A protein surface that mixes aromatic rings with charged side chains presents a binder with a chemical compromise. Covering the rings releases water, but any charge buried alongside them needs a partner to replace the water it loses. A nanobody faces this problem here on an acetolactate synthase sequence from Rhodobacterales, possibly a single domain of the protein. All structures and binding outcomes are computational predictions, with no experiment behind them.

The target sequence is MVPVPSGQHVELTEVLLDDTPGETWARFRFVAPQIARDGGDISYETAIADMDALCRGLILPYLEEYDLDPRRIVISLSDRDVPFGAADPDATQFFEAYRPNAADCIWEEF

The starting nanobody is DVQLVESGGGLVQPGGSLRLSCAASESLSSSDAMAWYRQGPGEQRELVAVINYYGRTLYADSVKGRFTISRDNAKNMVYLLMSNLRPEDTAVYYCNRFDGGPWGQGTQVTVSS

The two are predicted to dock like this:
């Protein structure tokens, strides 16, 4: 597991390349039970720092190791396992997008 | 599965405005991010705008400053206010979840004098 600033439990569950937006996005999907609105204690504002850390600490090395060059990185945190493209009205999900720039993640402010 | 229905398209003159609507058939997740995409004649579908549940937004450079995405979580609605429209904005506009999903039929926007 990659440590994150909040100390919450975060587990990578899926990585996919998604071309549907008209360019290649690398989607890194995590389960983070503590973001749940019921019983969770991690807010969106707290999770922003965690997603930044995941991008720099896990995702950039992953892209280099597998020689991937996406236009964007999309991080999703979900309090439960929700498959890509599925809807779960009970799930809490946070998303952030970054543009990879050599050794950095440029936040899209989204 | 959530069904998304786009509406509000039409024929408009350059410089005009339109508001597109996206109605969800059932409640969206409280954290769902929603997006508008468009596909012009002979082109690939491209992202236009994204809004997350907390109101943060991302726009394609080609529409920044002219288009505004918004959402009404109580009504399960997402909107795209398009201003100062140009002929190159002519496309079928689609609403979808940012986290993927099936595509609706879209709503046609035609900008022509």
């Amino acid at each position: 597991m990659v440590p994150v600033p909040s100390g919450q439990h975060v587990e990578l569950t899926e990585v996919l390349l998604d071309d549907t937006p008209g360019e290649t996005w690398a989607r890194f999907r995590f389960v983070a039970p503590q973001i749940a609105r019921d019983g969770g204690d991690i807010s969106y504002e707290t999770a922003i720092a965690d997603m930044d850390a995941l991008c720099r600490g896990l995702i950039l090395p992953y892209l280099e190791e597998y020689d991937l060059d996406p236009r964007r990185i999309v991080i999703s945190l979900s309090d439960r396992d929700v498959p890509f493209g599925a809807a779960d009205p009970d799930a809490t999900q946070f998303f952030e997008a970054y543009r990879p720039n050599a050794a950095d993640c440029i936040w899209e402010e989204f | 599965d959530v069904q998304l229905v786009e509406s509000g398209g039409g024929l408009v003159q350059p410089g005009g405005s339109l508001r597109l609507s996206c109605a969800a058939s059932e409640s969206l997740s409280s954290s769902d991010a929603m997006a508008w995409y468009r596909q012009g004649p002979g082109e690939q579908r491209e992202l236009v705008a994204v809004i997350n549940y907390y109101g943060r937004t991302l726009y394609a450079d080609s529409v920044k400053g002219r288009f505004t995405i918004s959402r009404d979580n109580a009504k399960n609605m997402v909107y795209l206010l398009m201003s100062n429209l140009r002929p190159e904005d002519t496309a079928v506009y689609y609403c979808n979840r940012f986290d993927g999903g099936p595509w609706g039929q879209g709503t046609q926007v035609t900008v022509s004098s």

Residues are numbered sequentially along each chain, without an antibody numbering scheme. Substitutions are made in the nanobody, whose binding loops are CDR1, CDR2 and CDR3, and each trial is compared with the parent, the best design up to that point.

Relative to the starting design, changing serine 29 to alanine and asparagine 52 to serine leaves the predicted association essentially unaltered. Ala29 in CDR1 rests on target Pro89, which the serine only grazes, and CDR2 position 52 meets target Phe110 with either side chain. The parent is retained.

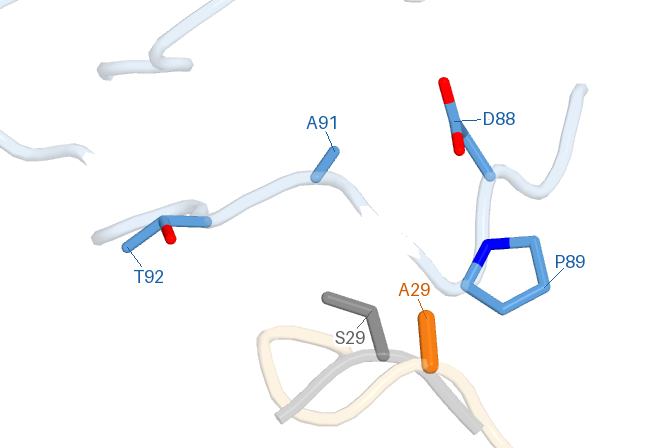
Serine 29 to alanine near target Asp88, Pro89 and Ala91, with the old side chain gray, the new one orange and target residues blue. Throughout, dashed lines are the polar contacts of just the one model drawn; the text follows the consensus of the predictions, so the two can differ.

With aspartate 99 to tryptophan and glycine 100 to phenylalanine, the modelled complex seems far more loosely bound, and no reliable pose emerges. In the parent, Asp99 of CDR3 forms salt bridges with target Arg27 and Arg29. The two rings forfeit that pairing and may also crowd the loop.

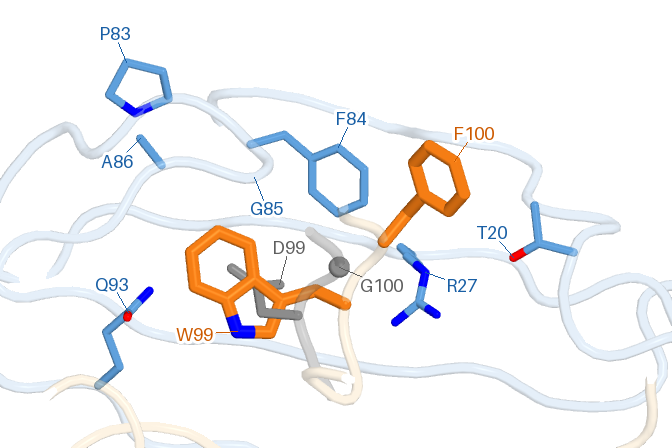
Aspartate 99 to tryptophan and glycine 100 to phenylalanine, with target Arg27, Phe84 and Gly85.

If the binder is edited by serine 30 to arginine, serine 31 to tyrosine, phenylalanine 98 to aspartate and aspartate 99 to glutamine, it is predicted to bind far less strongly, again without a dependable pose. The parent's Phe98 lies against target Trp25, Val74, Phe95 and Phe110. Placing a carboxylate in that nonpolar environment is a plausible cause, although the four substitutions cannot be separated.

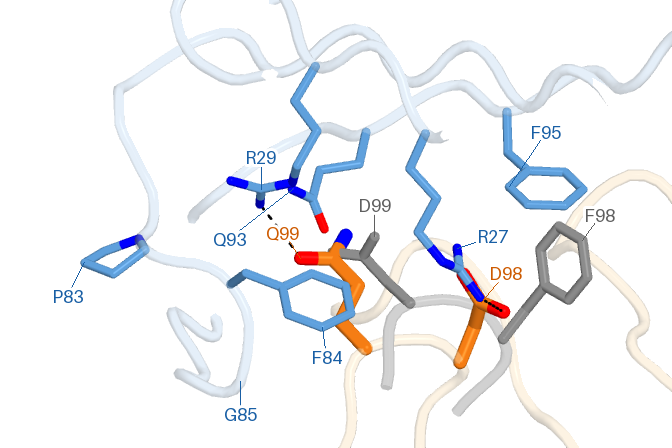
Aspartate 99 to glutamine and phenylalanine 98 to aspartate, with target Arg27, Arg29 and Phe95.

Relative to the parent, serine 27 to tyrosine, serine 31 to tyrosine, asparagine 52 to tryptophan and aspartate 99 to glutamate strengthen the predicted association. In CDR1, Tyr27 reaches target Pro89, and Tyr31 lies on Ala87 where the serine met Thr92 and Gln93. Trp52 exchanges contact with target Phe110 for a hydrogen bond to the Phe95 backbone, while Glu99 preserves the Arg29 salt bridge. The larger rings may cover more surface, and all four substitutions pass into the new parent.

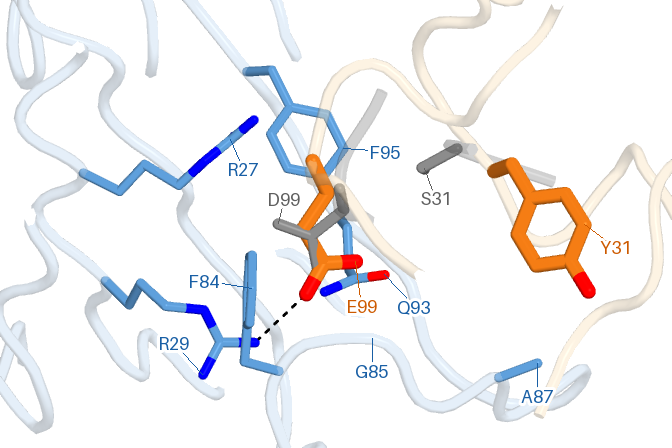
Aspartate 99 to glutamate and serine 31 to tyrosine, with target Arg27, Arg29, Ala87 and Phe95.

With serine 29 to aspartate and arginine 97 to leucine, the predicted complex seems more loosely bound. Arg97 of CDR3 hydrogen-bonds to the backbone of target Gly85 and Ala86, which a leucine side chain cannot do. Since Asp29 merely brushes target Arg37, the lost bonds are the likelier explanation.

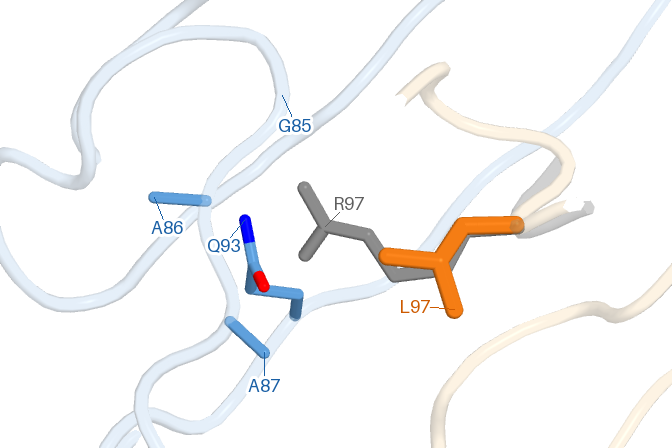
Arginine 97 to leucine beside target Gly85, Ala86 and Ala87.

If alanine 33 is changed to isoleucine and glutamate 99 to aspartate, the binder is expected to bind more strongly. Ile33 in CDR1 packs against target Phe95 and Glu96, apparently filling space that alanine leaves open. Asp99 keeps the bridge to target Arg29 and adds contact with Phe84. Elsewhere, Tyr31 reaches target Tyr44 and Trp52 bonds to Glu96. Both substitutions are carried forward.

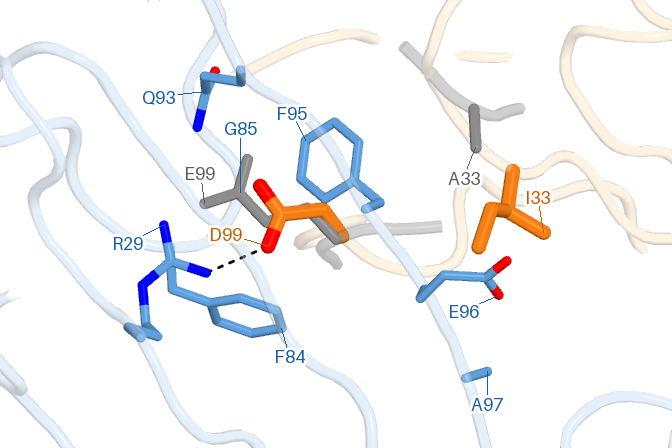
Glutamate 99 to aspartate and alanine 33 to isoleucine, with target Arg29, Phe84, Phe95 and Glu96.

Relative to this parent, isoleucine 33 to methionine and leucine 58 to arginine make no appreciable difference to the predicted association. Met33 maintains the isoleucine's contacts and extends to target Ala97, whereas Arg58 in CDR2 keeps Phe110 but loses Glu108 and Glu109. The effects may offset each other, and the parent stands.

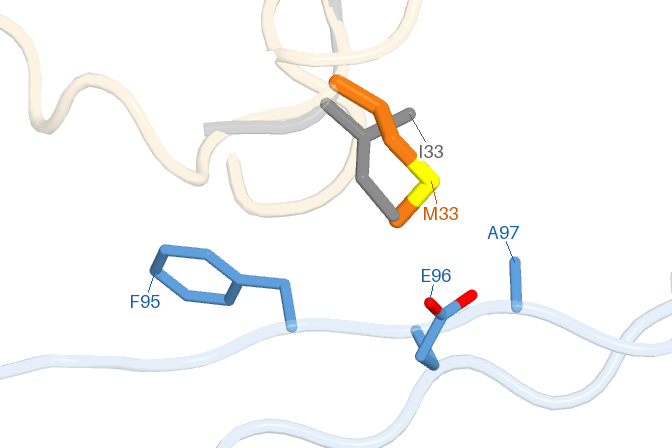
Isoleucine 33 to methionine against target Phe95, Glu96 and Ala97.

With isoleucine 33 to methionine and aspartate 99 to leucine, the modelled complex seems much more loosely bound. Met33 still meets target Phe95 and Glu96 and is tolerated in the preceding trial, so suspicion falls on Leu99. It touches target Phe95 but offers Arg29 no polar partner.

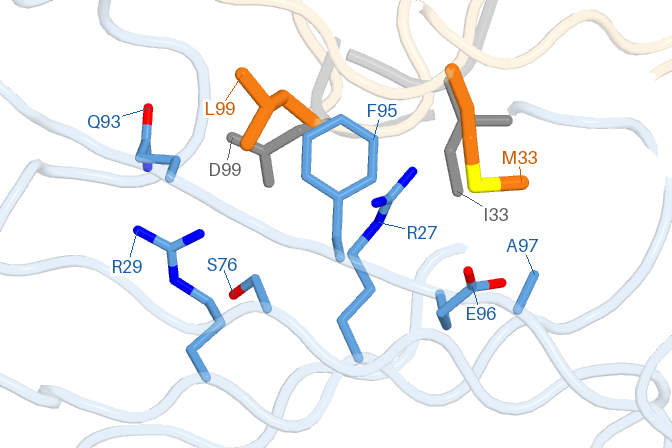
Aspartate 99 to leucine and isoleucine 33 to methionine, with target Arg29, Phe95 and Glu96.

If the binder receives isoleucine 33 to asparagine and tryptophan 52 to valine, it is predicted to bind much less strongly. Both positions lose target Glu96. Asn33 sets a polar amide against target Phe95, and Val52, probably too short, makes no lasting contact. Framework Trp103 also loses its hold on target Thr20 and Pro21.

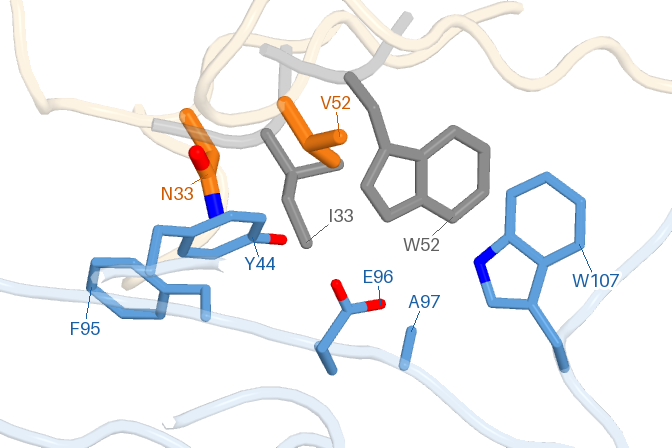
Isoleucine 33 to asparagine and tryptophan 52 to valine, with target Phe95, Glu96 and Trp107.

Relative to the parent, isoleucine 33 to phenylalanine, phenylalanine 98 to aspartate, aspartate 99 to glutamate and glycine 100 to asparagine greatly weaken the predicted association, leaving no trustworthy pose. Glu99 is already known to be accommodated. The loss of Phe98 from target Trp25, Arg72, Val74 and Ala97 is more suspect, though positions 33 and 100 may contribute.

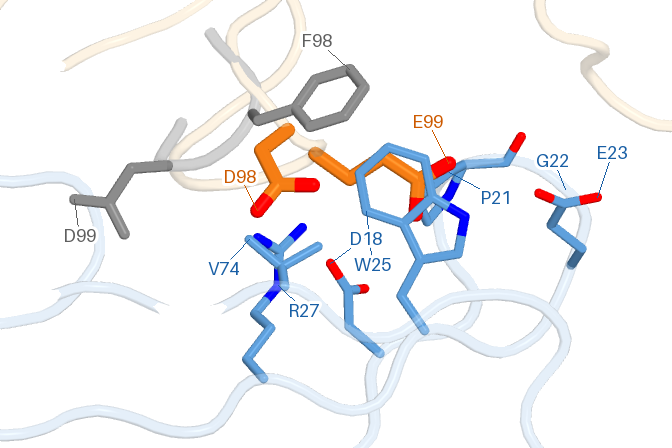
Aspartate 99 to glutamate and phenylalanine 98 to aspartate, with the variant laid onto the parent's pose near target Trp25, Arg27 and Val74.

With tyrosine 31 to glutamate, isoleucine 33 to proline, phenylalanine 98 to arginine and aspartate 99 to glycine, the predicted complex seems far looser and adopts a different pose. Glu31 now pairs with target Arg29 and Arg98 with Glu96, while Pro33 touches Phe95 and Gly99 contributes little. The new salt bridges apparently fail to compensate for the aromatic packing surrendered.

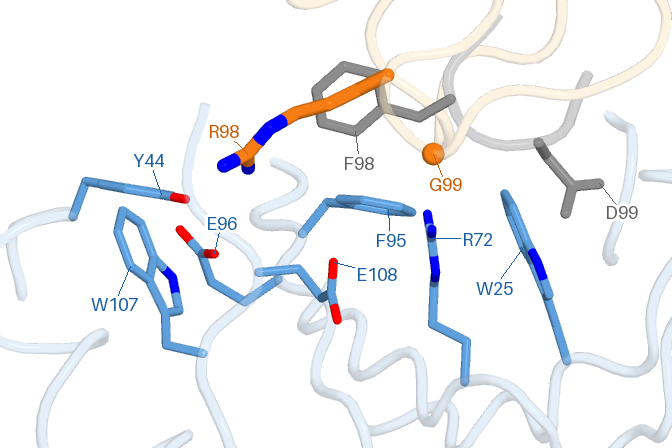
Phenylalanine 98 to arginine and aspartate 99 to glycine, with the parent laid onto the new pose near target Trp25, Arg72, Phe95 and Glu96.

If leucine 58 becomes serine and arginine 97 becomes tyrosine, the binder is expected to bind far less strongly. Tyr97 only skims target Gly85 and Ala86, without the arginine's hydrogen bonds. Ser58 retains target Phe110 alone, but so does the tolerated Arg58, which points tentatively to position 97.

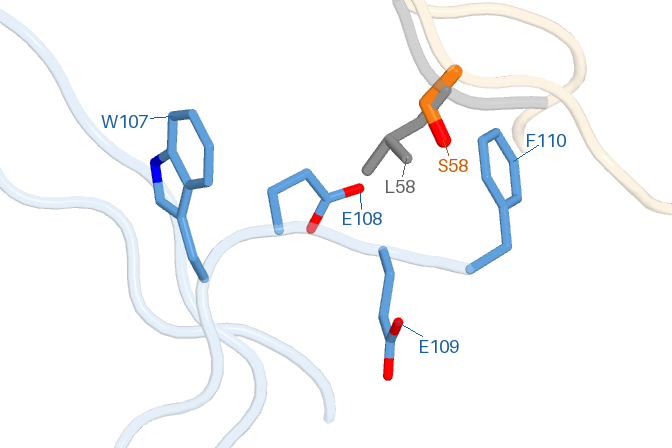
Leucine 58 to serine beside target Glu108, Glu109 and Phe110.

Relative to the parent, tyrosine 27 to serine, tyrosine 31 to glutamine, isoleucine 33 to alanine and tryptophan 52 to asparagine weaken the predicted association. The pose shifts, Ser27 and Gln31 lose touch with the target, and Ala33 retains only target Phe95. Asn52 leaves target Glu96 for Phe110. Together, these losses suggest that the larger side chains are useful as a group.

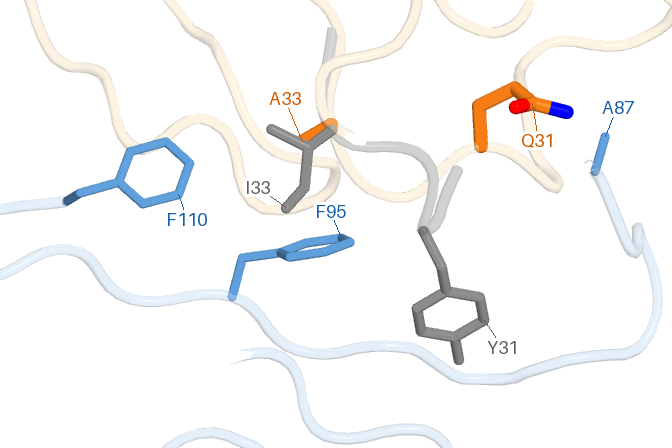
Tyrosine 31 to glutamine and isoleucine 33 to alanine, with the parent laid onto the new pose near target Ala87, Phe95 and Phe110.

With aspartate 32 to glutamate and aspartate 99 to glutamine, the modelled complex seems more tightly bound. The longer Glu32 in CDR1 packs on target Phe95, which aspartate scarcely reaches. Gln99 replaces the salt bridge to target Arg29 with a hydrogen bond, and its backbone bonds to Arg27, so a neutral polar partner appears sufficient. In CDR2, Trp52 and Arg56 gain contact with target Glu108. This variant becomes the parent.

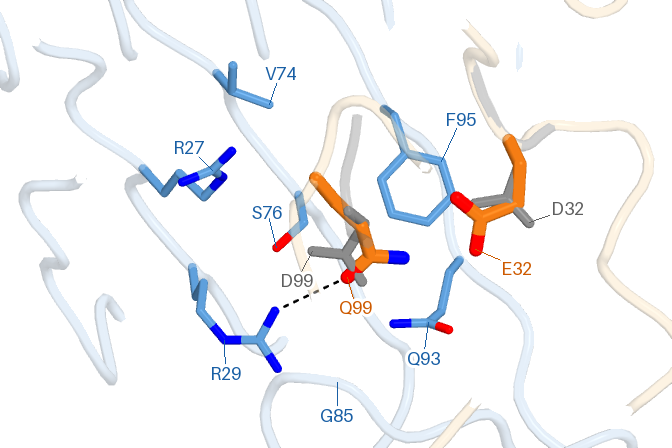
Aspartate 99 to glutamine and aspartate 32 to glutamate, with target Arg27, Arg29 and Phe95.

If the binder is edited by isoleucine 33 to phenylalanine, tyrosine 53 to histidine, tyrosine 59 to glycine and phenylalanine 98 to leucine, it is predicted to bind much less strongly. His53 keeps target Tyr44 and position 59 remains peripheral, but Phe33 loses Glu96, and Leu98 holds Trp25 without Arg72 or Ala97. The pose shifts, detaching the binder's N-terminus from target Gly85 and Ala87. Shape may therefore matter as well as hydrophobicity.

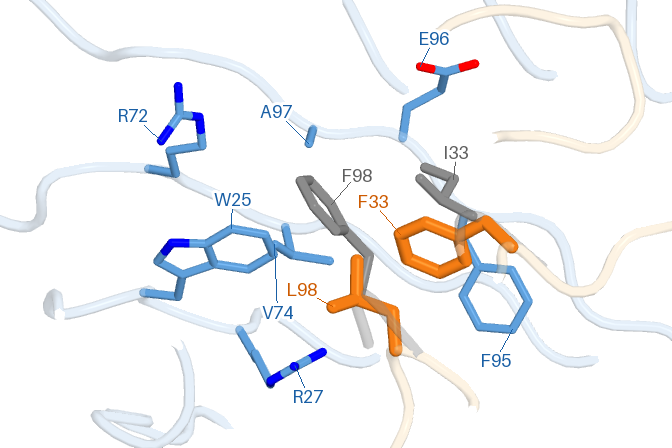
Phenylalanine 98 to leucine and isoleucine 33 to phenylalanine, with target Trp25, Arg72, Phe95 and Ala97.

Relative to the parent, tyrosine 27 to leucine and tyrosine 31 to threonine weaken the predicted association. Leu27 gains contact with target Pro89, and Thr31 bonds to the Gln93 backbone while keeping Phe94. The threonine cannot, however, span target Tyr44 and Phe95 as the ring does, which probably accounts for the decline.

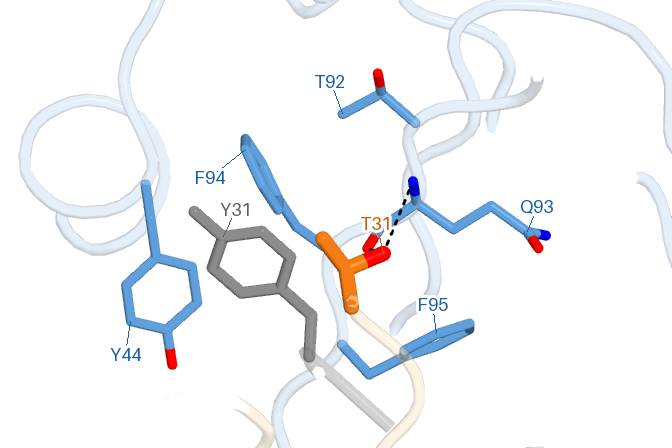
Tyrosine 31 to threonine among target Tyr44, Gln93, Phe94 and Phe95.

With tyrosine 31 to glutamate, tryptophan 52 to asparagine, phenylalanine 98 to arginine and glutamine 99 to arginine, the predicted complex seems far more loosely bound and has no credible pose. Three interface rings disappear at once, and the new positive charges would probably be repelled by target Arg27, Arg29 and Arg72.

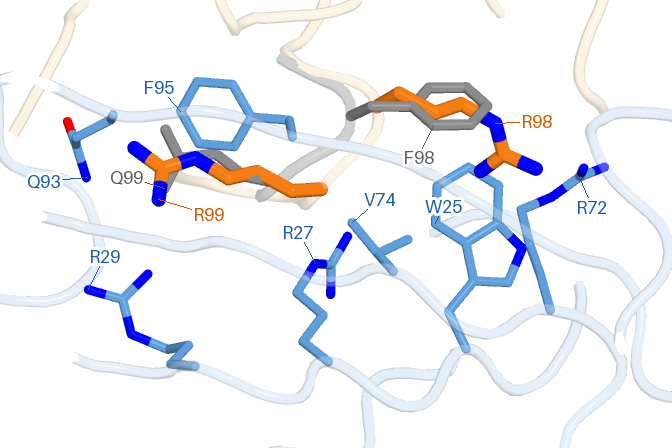
Phenylalanine 98 to arginine and glutamine 99 to arginine, with the variant laid onto the parent's pose near target Arg27, Arg29 and Arg72.

If leucine 28 is changed to phenylalanine and tyrosine 54 to glutamine, the binder is expected to bind less strongly. Position 28 in CDR1 only grazes target Ala87 either way. In CDR2, Tyr54 packs on target Tyr44 and Trp107, whereas Gln54 just hydrogen-bonds to Tyr44, and neighbouring Tyr53 loses its contact. The bond seems a poor exchange for ring packing.

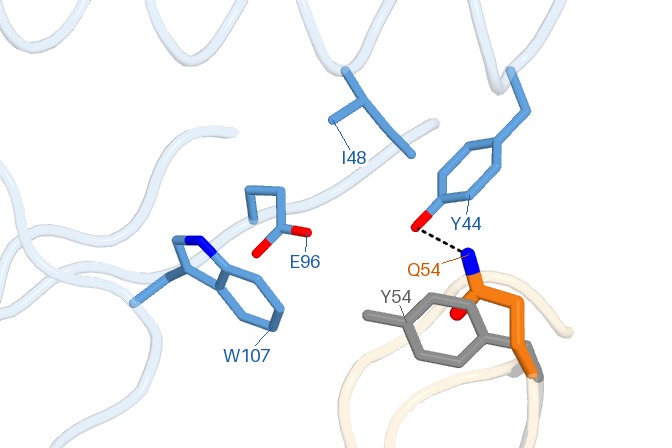
Tyrosine 54 to glutamine beside target Tyr44 and Trp107.

Relative to the parent, tyrosine 31 to serine, tyrosine 53 to glutamate, tyrosine 54 to lysine and arginine 97 to isoleucine greatly weaken the predicted association. All three tyrosine positions lose target Tyr44, and Ile97 loses the bonds to Gly85 and Ala86. Lys54 forms a salt bridge with target Glu45 and Ser31 bonds to the Gln93 backbone, apparently to little avail.

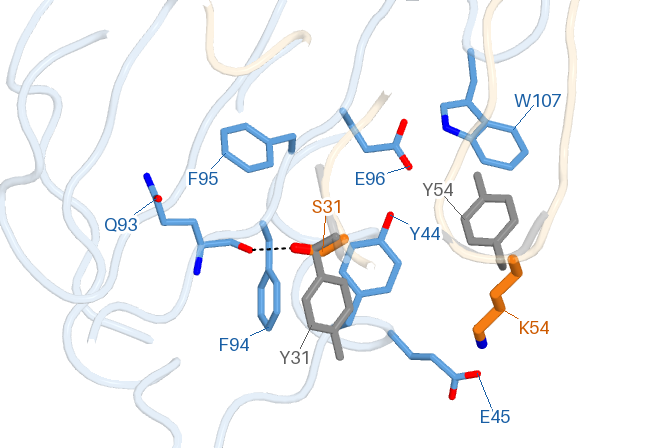
Tyrosine 31 to serine and tyrosine 54 to lysine, with target Tyr44, Glu45, Gln93 and Trp107.

The best design overall is thus the parent established by aspartate 32 to glutamate and aspartate 99 to glutamine. It differs from the start by Tyr27, Tyr31, Glu32, Ile33, Trp52 and Gln99, and is predicted to bind far better, with a confidently modelled interface.

Its sequence is DVQLVESGGGLVQPGGSLRLSCAASEYLSSYEIMAWYRQGPGEQRELVAVIWYYGRTLYADSVKGRFTISRDNAKNMVYLLMSNLRPEDTAVYYCNRFQGGPWGQGTQVTVSS

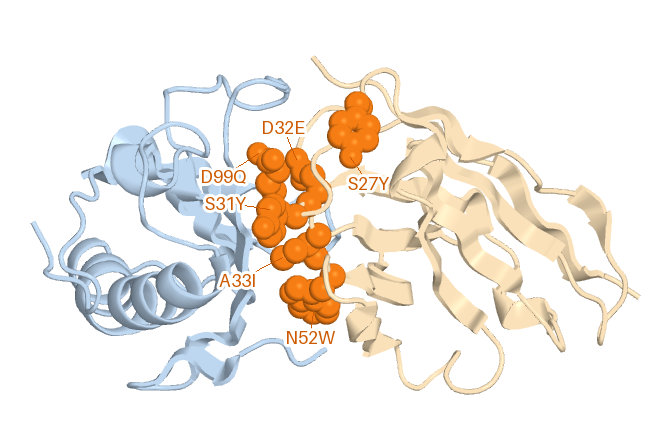
The final complex, with the target pale blue, the binder pale orange and the side chains that differ from the start as orange spheres.

The predictions favor a binder that covers this target's aromatic residues and supplies polar partners at specific points, although attributions remain inferences because every trial combines substitutions. In CDR3, they favor phenylalanine at 98 against target Trp25, arginine at 97 for the Gly85 and Ala86 backbone, and glutamine or an acidic residue at 99 facing Arg29. In CDR1, they favor tyrosine at 31 across target Tyr44, Phe94 and Phe95, with glutamate at 32 and isoleucine or methionine at 33 also on Phe95. In CDR2, they favor rings at 52 to 54 along target Tyr44, Trp107 and Glu108. Binder Leu58 on target Phe110, and framework Val2, Tyr37 and Trp103 on the Gly85 loop and around Pro21, complete the interface.

The changes to avoid are a charge or leucine at 98, a nonpolar or positive side chain at 99, removal of Arg97, and the exchange of interface rings for small or charged residues, even when these gain a hydrogen bond or salt bridge.